Designing a minibinder against a GXWXG domain protein

The binder covers a patch of beta sheet and neighbouring loops on a GXWXG domain-containing protein from Actinomycetes. The surface combines aromatic and aliphatic side chains with a couple of acidic residues and some exposed backbone. Nothing here has been made or tested in a lab, so all structures and binding effects are predictions.

Target sequence: MSTRERFDELRSAVAPTPAQLDELWSDLEVATVEDMLGHWAGGDFAMEHPASALLEKIKWHGKWFDGPLDVSPIVVRSDDGGIEANAAAAGGGAASVWSVEFRGESTATMVYDAMGVFDHFKKVDGDTVVGIMNGKLEPVFGTNDLYYFWLEREK

Starting binder, a 76-residue miniprotein: MKIKEDELIKVSKEELQEILKSLGITHKLLDNDEYMSNFYDNIKSVKSMTLELSDGRYLKLTKDEDGDVYAELKKK

This is the structural model for those sequences.
């Protein structure tokens, strides 16, 4: 089964586990900083994590990587059907993207400006990535459990 | 503070701020103390961070066992 097929199964699965997602993650290709450039729409896996409810509450749409030092991590849907960056939801700033070692691999990692939180990325393909939110999660979400999500490149 | 290519130097938060500015990194929050404190602490949370500069060089940030932060400007 290809990594794309395994990703698609986990995205549609009821309550995928961290172990299942980590098994997929281990087989994905590392993402470069250049791979991340562009605009992305996001979602998660049907896991129980406080970040899911928070992101839904703020109407999270995705992330914009307009340059390595110009990242909008929280792009939200507005009431009029538009989408816009929301710096307040990101703690009053934005983000940057760096190559960071995680689990023995150096992969593109988004680092929030105002929080000790960062998202590691690996590629399903050129238009789809899996993200793992890591860092000092307990002060923000009430748990140190890692949060797993996906991004799909927008046209 | 100046950083020479292929030299690993120990940096304070303030010295790192100066290096980022000298390399033409124009993040609007570079003069913000809370931003620099958070950024400096993030370096201590990981094994290494690397940023490719527009001129093809890259800045590598690491920490040692004592939590001291180092910067190295590398070619290629």
């Amino acid at each position: 089964m290809s990594t794309r097929e395994r990703f698609d199964e986990l995205r549609s699965a009821v309550a995928p586990t961290p172990a299942q997602l980590d098994e997929l993650w281990s087989d994905l290709e590392v993402a470069t900083v250049e791979d991340m450039l562009g605009h992305w729409a996001g979602g998660d896996f049907a896991m129980e994590h406080p970040a899911s409810a928070l992101l839904e509450k703020i109407k999270w749409h995705g992330k914009w990587f307009d340059g390595p030092l110009d990242v909008s991590p929280i792009v939200v849907r507005s009431d009029d059907g538009g989408i816009e960056a929301n710096a307040a939801a990101a703690g009053g700033g934005a983000a940057s993207v760096w190559s960071v070692e995680f689990r023995g691999e150096s992969t593109a990692t988004m680092v929030y400006d105002a929080m000790g939180v960062f998202d590691h990325f690996k590629k399903v393909d050129g238009d789809t990535v899996v993200g793992i939110m890591n860092g000092k999660l307990e002060p923000v979400f009430g748990t140190n459990d890692l949060y797993y999500f996906w991004l799909e490149r927008e046209k | 503070m100046k950083i020479k290519e292929d030299e690993l130097i120990k940096v304070s938060k303030e010295e790192l701020q100066e290096i980022l500015k000298s390399l033409g990194i124009t993040h609007k929050l570079l003069d913000n103390d809370e931003y620099m404190s958070n950024f400096y602490d993030n370096i201590k949370s990981v094994k290494s961070m690397t940023l490719e500069l527009s001129d093809g060089r890259y800045l590598k940030l690491t920490k040692d066992e004592d939590g001291d932060v180092y910067a190295e400007l590398k070619k290629k």

At the start, the binder's first strand pairs with the target's sheet at Ser99, and its second helix lies against the target's Val111 to Phe118. Several hydrophobic binder residues gather around the target's Trp98. Each round mutates the running best and is judged against it. All mutations are in the binder.

Round 1 tries Lys47His, which is predicted to diminish binding. The binder's Lys47 sits in the loop before the first strand and forms a salt bridge with the target's Glu101. Histidine is shorter and mostly neutral, so it probably replaces that pairing poorly. The variant has no reliable modelled pose, which leaves its own contacts unknown.

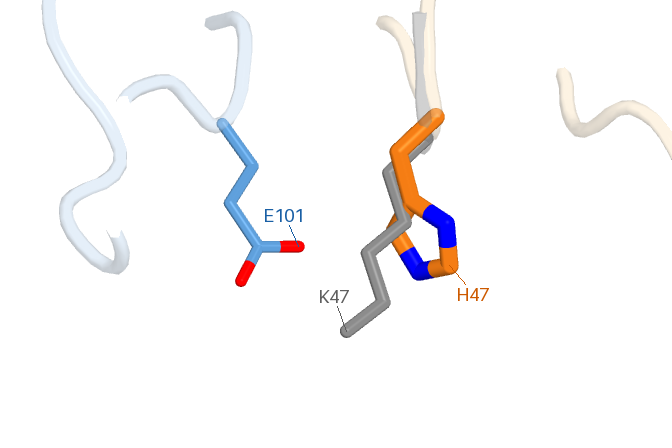
Lys47His beside the target's Glu101, with the old side chain gray, the new one orange and target residues blue. These views use one predicted model apiece and draw its polar contacts as dashes; a bond that most other predictions lack is treated as absent in the text.

Round 2 combines Val46Ile, Ser48Tyr and Thr50His, and predicted binding diminishes sharply. Binder loop residue Val46 rests against the target's Val100 and Phe118. On the first strand, Ser48 only grazes the target, while Thr50 pairs backbone to backbone with the target's Ser99. All the replacements are larger and might crowd the strand junction, but the variant cannot be placed with confidence.

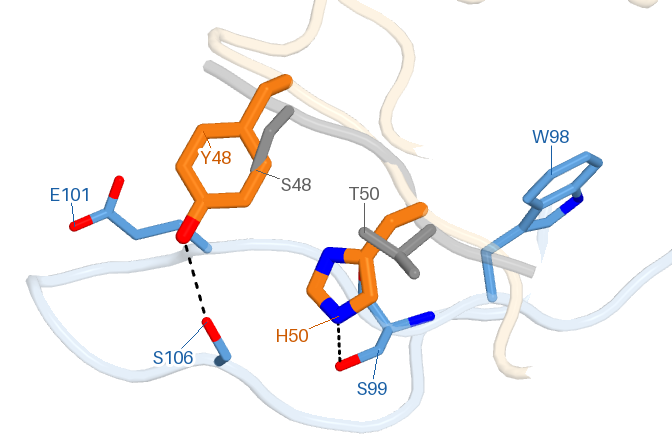
Thr50His and Ser48Tyr with the target's Trp98, Ser99, Glu101 and Ser106.

In round 3, Ser48Thr and Leu59Val together are predicted to diminish binding. Both original residues are marginal contacts, Ser48 near the target's Ser99 to Glu101 and Leu59, on the second strand, near its Trp98. With no trustworthy pose, the contacts do not explain the loss.

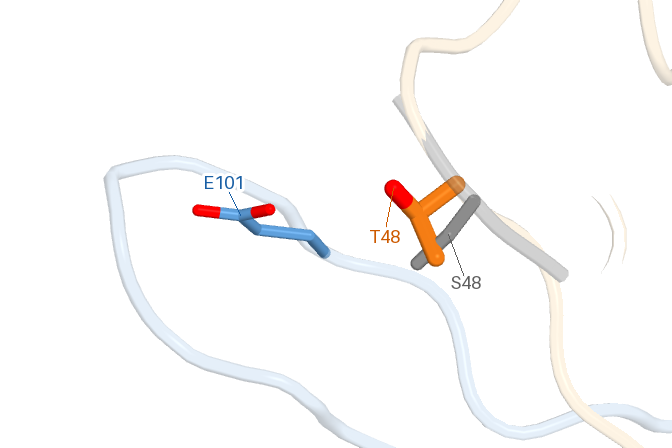
Ser48Thr next to the target's Glu101.

Round 4 brings Lys47Leu and Leu51Met, and the pair is expected to diminish binding. Leucine cannot form the salt bridge to the target's Glu101. Methionine puts a more flexible chain where the first strand's Leu51 meets the target's Leu69 and Trp98. The lost charge would fit round 1, though the pose is uncertain and either mutation could be responsible.

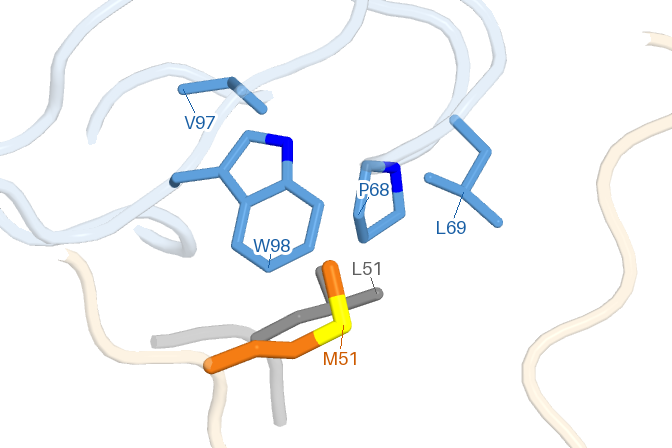
Leu51Met among the target's Pro68, Leu69, Val97 and Trp98.

Met49Trp and Leu51Ala follow in round 5, where they greatly diminish predicted binding. The binder's Met49 lies on the first strand against the target's Trp98 and Val100. A rigid indole may not fit there, and alanine at 51 gives up most of the reach toward the target's Leu69 and Trp98. No dependable pose emerges to test either idea.

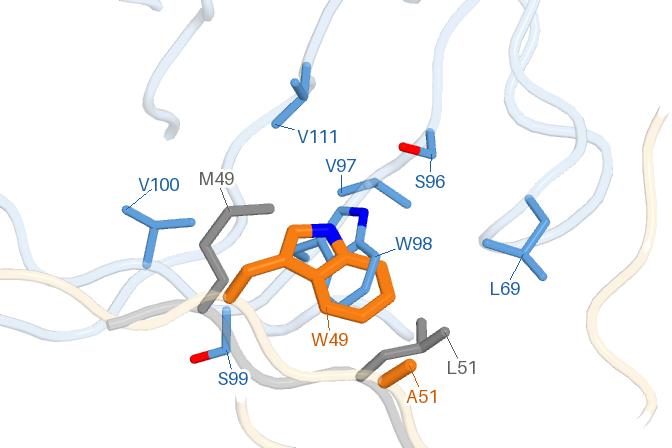
Met49Trp and Leu51Ala, overlaid on the earlier design's pose, near the target's Leu69, Trp98 and Val100.

Round 6 makes Met49Leu alone, and it is predicted to diminish binding severely. Again the binder has no well-defined placement. Leucine is hydrophobic and close to methionine in size, so the likely issue is shape: an unbranched, flexible chain may settle between the target's Trp98 and Val100 in a way that a branched one cannot.

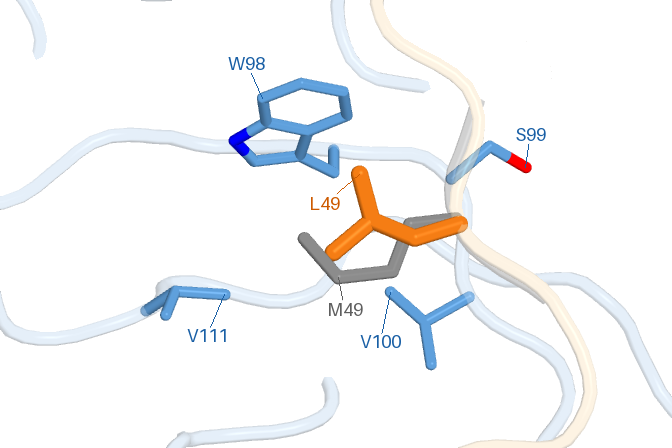
Met49Leu, overlaid on the earlier design's pose, with the target's Trp98, Ser99, Val100 and Val111.

With Thr50Val and Leu51Ala in round 7, predicted binding diminishes. Valine keeps threonine's shape and could still pair with the target's Ser99 backbone, but it lacks the hydroxyl. Alanine again removes bulk beside the target's Trp98. The pose is unresolved and the two effects cannot be separated.

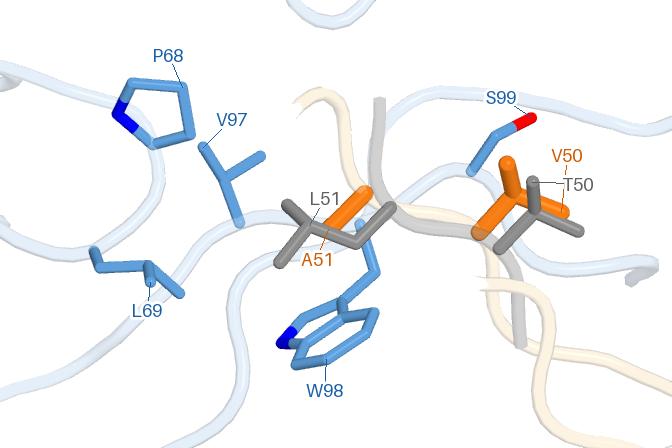
Leu51Ala and Thr50Val near the target's Leu69, Trp98 and Ser99.

Round 8 pairs Val46Glu with Leu61Phe, which is predicted to diminish binding by a wide margin. Glutamate brings a charge to a spot facing the target's hydrophobic Val100 and Phe118, where shedding water would be costly. Phenylalanine enlarges a second-strand residue that touches the target's Trp98. Both are plausible causes, with no reliable pose to choose between them.

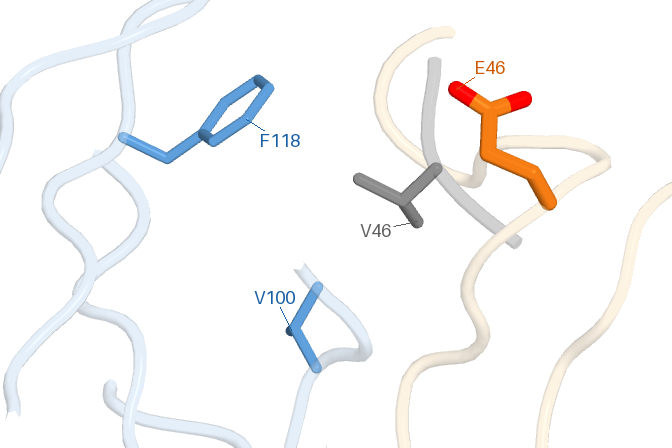
Val46Glu, overlaid on the earlier design's pose, facing the target's Val100 and Phe118.

Round 9 changes the second helix with Tyr35Phe and Phe39Trp, and the model expects this to diminish binding. The binder's Tyr35 lies against the target's Asp113, and Phe39 against its Trp98. The larger ring at 39 could crowd that tryptophan, although this is a guess because the complex is poorly defined.

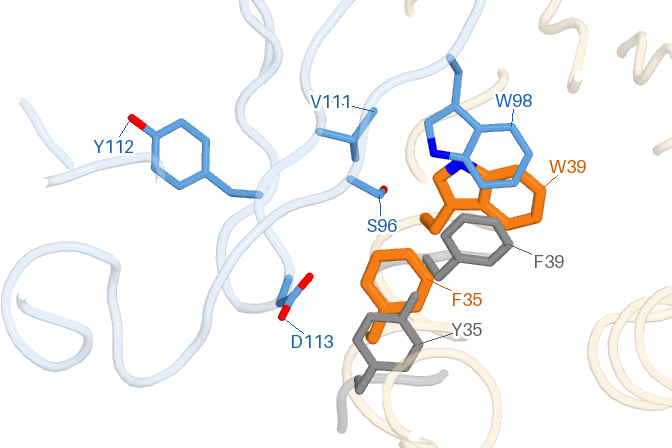
Phe39Trp and Tyr35Phe near the target's Trp98, Val111 and Asp113.

Thr50Ile and Leu61Phe make up round 10 and diminish predicted binding. Isoleucine adds hydrophobic bulk at the strand pairing with the target's Ser99, and phenylalanine again adds it beside the target's Trp98. Neither is tested alone, and no convincing pose results. The starting design is still the running best.

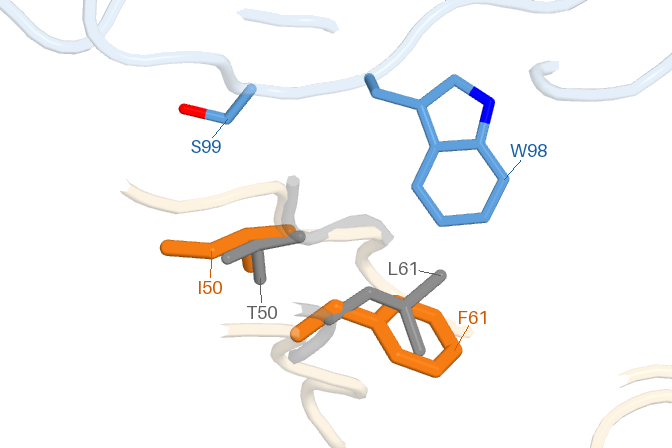
Thr50Ile and Leu61Phe with the target's Trp98 and Ser99.

Round 11 tries Ser45Gln, which is predicted to boost binding greatly. At the end of the binder's second helix, Ser45 touches only the target's Phe118. Glutamine keeps that contact, reaches the target's Lys136 and hydrogen bonds to the backbone of its Gly116. The longer chain seems to deliver an amide to backbone that serine cannot reach.

Other binder residues shift too. His27 trades its hydrogen bond with the target's Asp113 for one to the Leu69 backbone, Leu29 leaves Asp113, and Tyr35 gains a bond to the target's Gly92 backbone. This variant becomes the running best.

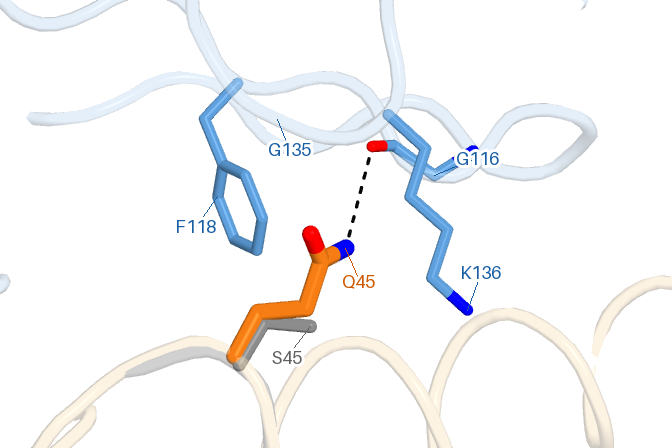
Ser45Gln with the target's Gly116, Phe118, Gly135 and Lys136.

In round 12, Ser48Ala and Met49His are predicted to diminish binding steeply. Alanine removes a hydroxyl that hardly meets the target, while histidine sets a polar ring against the target's Trp98 and Val100. The pose is unreliable, but round 6 makes position 49 the likelier cause.

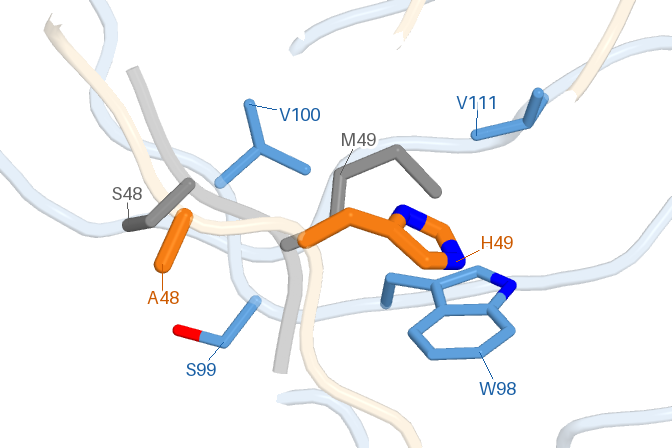
Met49His and Ser48Ala, overlaid on the earlier design's pose, near the target's Trp98, Ser99 and Val100.

Round 13 introduces His27Arg and Leu61Lys, and computed binding diminishes markedly. In its binder loop, Arg27 keeps histidine's hydrogen bonds to the backbone of the target's Leu69 and Ala95 and adds a salt bridge with Asp113. Lys61, however, loses leucine's contact with the target's Trp98, and the binder's Tyr35 and Asn38 each lose a bond to target backbone. A charge in the hydrophobic cluster may cost more than the salt bridge returns.

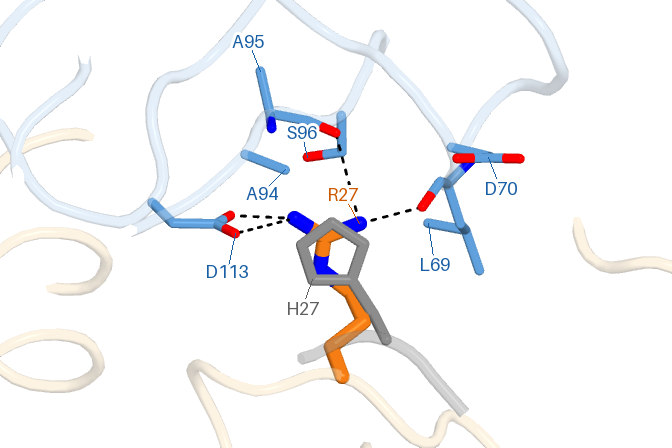
His27Arg near the target's Leu69, Ala95 and Asp113.

Round 14 combines Tyr35Phe with Leu51Gln, and together they are predicted to boost binding. Phe35 stays against the target's Asp113 but gives up tyrosine's hydrogen bonds to the backbone of Gly92 and Gly93. Gln51 keeps leucine's contacts with the target's Leu69 and Trp98, adds Pro68 and hydrogen bonds to the Val97 backbone. The binder's His27 also returns to the target's Asp113.

Glutamine may suit this site because its methylenes cover hydrophobic surface while its amide satisfies the strand edge, though the credit belongs to the pair. Both are carried forward. Tyr35Phe was also part of round 9, which points suspicion there toward Phe39Trp.

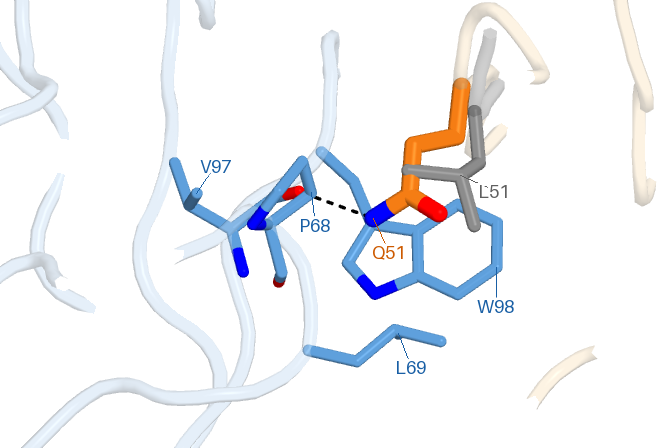
Leu51Gln with the target's Pro68, Leu69, Val97 and Trp98.

Round 15 applies Phe35Ala, Gln45Ser and Gln51Lys, a set predicted to diminish binding heavily. Ala35 still touches the target's Asp113, with far less side chain. Ser45 loses the target's Gly116 and Lys136. Lys51 keeps the target's Val97 backbone and Trp98 but drops Pro68 and Leu69. Reversing round 11 probably explains much of the loss.

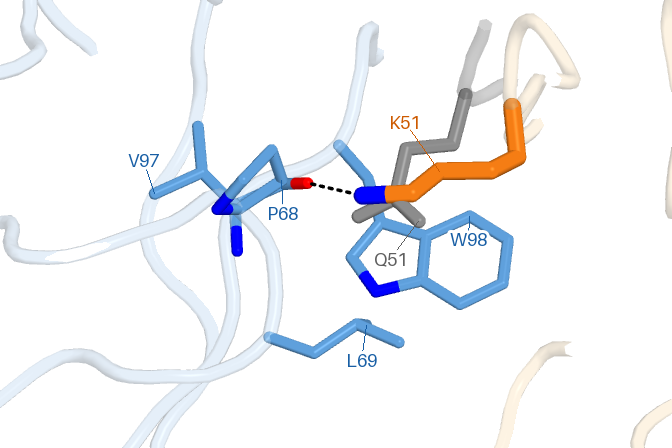
Gln51Lys beside the target's Pro68, Leu69, Val97 and Trp98.

Ile25Ser and Gln51Asn, in round 16, greatly diminish expected binding. Binder loop residue Ile25 leans on the target's Leu69, which serine scarcely reaches. Asn51 retains the bond to the target's Val97 backbone and the Trp98 contact, but loses Pro68 and Leu69. Shortening both side chains leaves the target's Leu69 largely uncovered, a plausible reason for the drop.

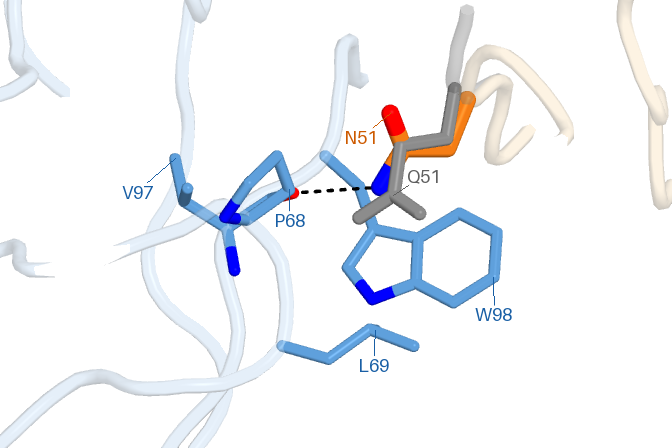
Gln51Asn beside the target's Pro68, Leu69, Val97 and Trp98.

Round 17 tests Leu20Met, Thr50Ser and Gln51Lys, and the combination is predicted to boost binding. On the binder's first helix, Leu20 has no stable target contact, whereas Met20 reaches the target's Trp98. Ser50 preserves the backbone pairing with the target's Ser99. Lys51 loses the target's Pro68 but holds Leu69, Trp98 and the Val97 bond, so lysine is evidently tolerable here despite round 15. Extra cover on the tryptophan is an attractive explanation, but it is not isolated. All three enter the running best.

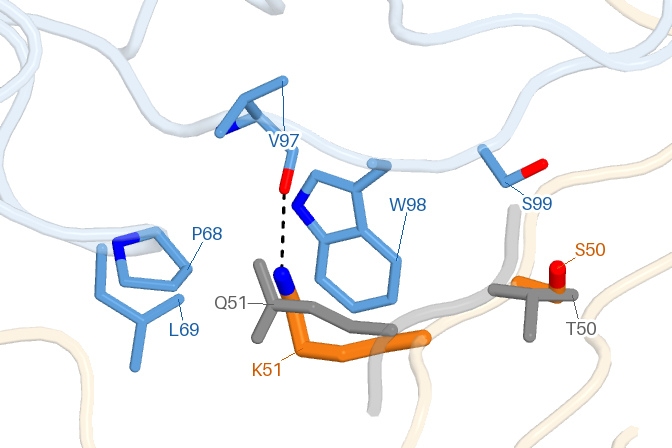
Gln51Lys and Thr50Ser near the target's Leu69, Val97, Trp98 and Ser99.

In round 18, Lys51Gln with Glu52Asp boosts predicted binding. Gln51 keeps the target's Val97 bond and Trp98 contact while losing Leu69, and neither acid at strand position 52 makes a lasting target contact. The binder's Asn38 also loses its bond to the target's Tyr112 backbone. These contacts do not explain the gain, although a neutral amide may be easier to bury than a charge. Both mutations are kept.

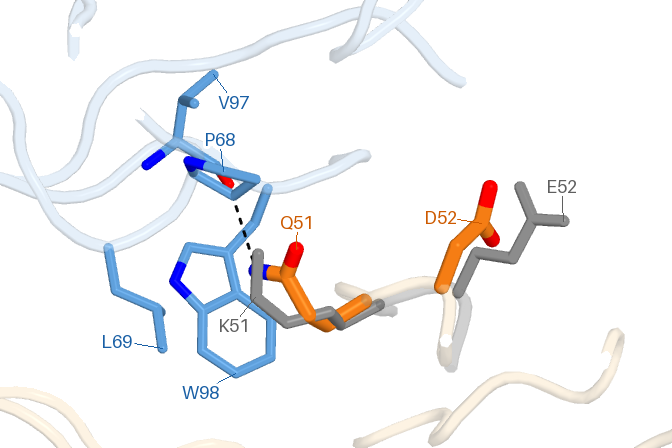
Lys51Gln and Glu52Asp near the target's Pro68, Leu69, Val97 and Trp98.

Round 19 tries Asn38Trp and Met49Glu, which are predicted to diminish binding drastically. From the second helix, the binder's Asn38 hydrogen bonds to the backbone of the target's Asp113 and Met115, a role that bulky tryptophan is unlikely to fill. Glutamate at 49 would face the target's Trp98 and Val100 with a charge. The variant has no credible pose, and either change could be enough.

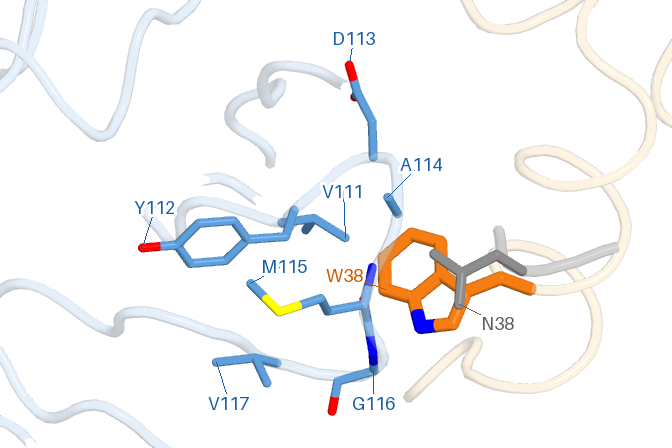
Asn38Trp, overlaid on the earlier design's pose, along the target's Val111 to Val117.

The best design overall comes from round 18. It carries Leu20Met, Tyr35Phe, Ser45Gln, Thr50Ser, Leu51Gln and Glu52Asp, has a confidently modelled interface, and is predicted to bind far better than the start.

Final binder: MKIKEDELIKVSKEELQEIMKSLGITHKLLDNDEFMSNFYDNIKQVKSMSQDLSDGRYLKLTKDEDGDVYAELKKK

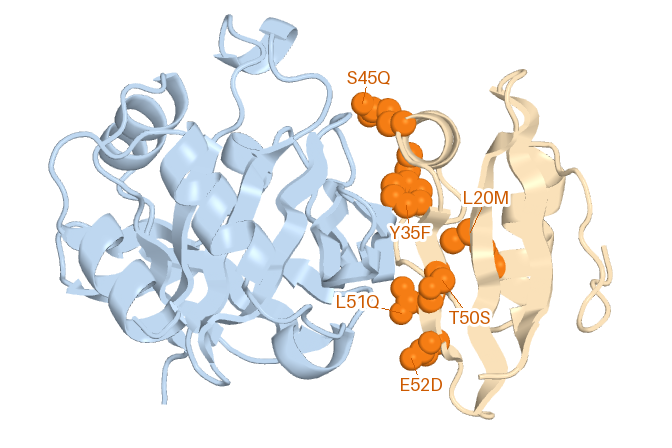
The whole final complex, with the target pale blue, the binder pale orange and side chains that differ from the start as orange spheres.

For this target, the predictions favor close hydrophobic cover on Trp98, supplied by the binder's Met20, Ile25, Phe39, Met49 and Leu61. Binder Ile25 also covers the target's Leu69, and Val46 covers its Val100 and Phe118. Methionine at 49 looks particularly hard to replace, since even leucine fares badly.

Around that core, the predictions favor polar side chains that reach the target's backbone. The clearest case is binder Gln45 bonding to Gly116, joined by Asn38 bonding to Asp113 and Met115, and Gln51 bonding to Val97. They also favor a small serine or threonine at binder position 50, where the strands pair, and lysine at 47 beside the target's Glu101.

The changes they disfavor, mostly on the evidence of combined mutations, are charges at binder positions 46, 49 and 61, larger rings at 38, 39, 49 and 61, and short side chains at 25, 45 and 51.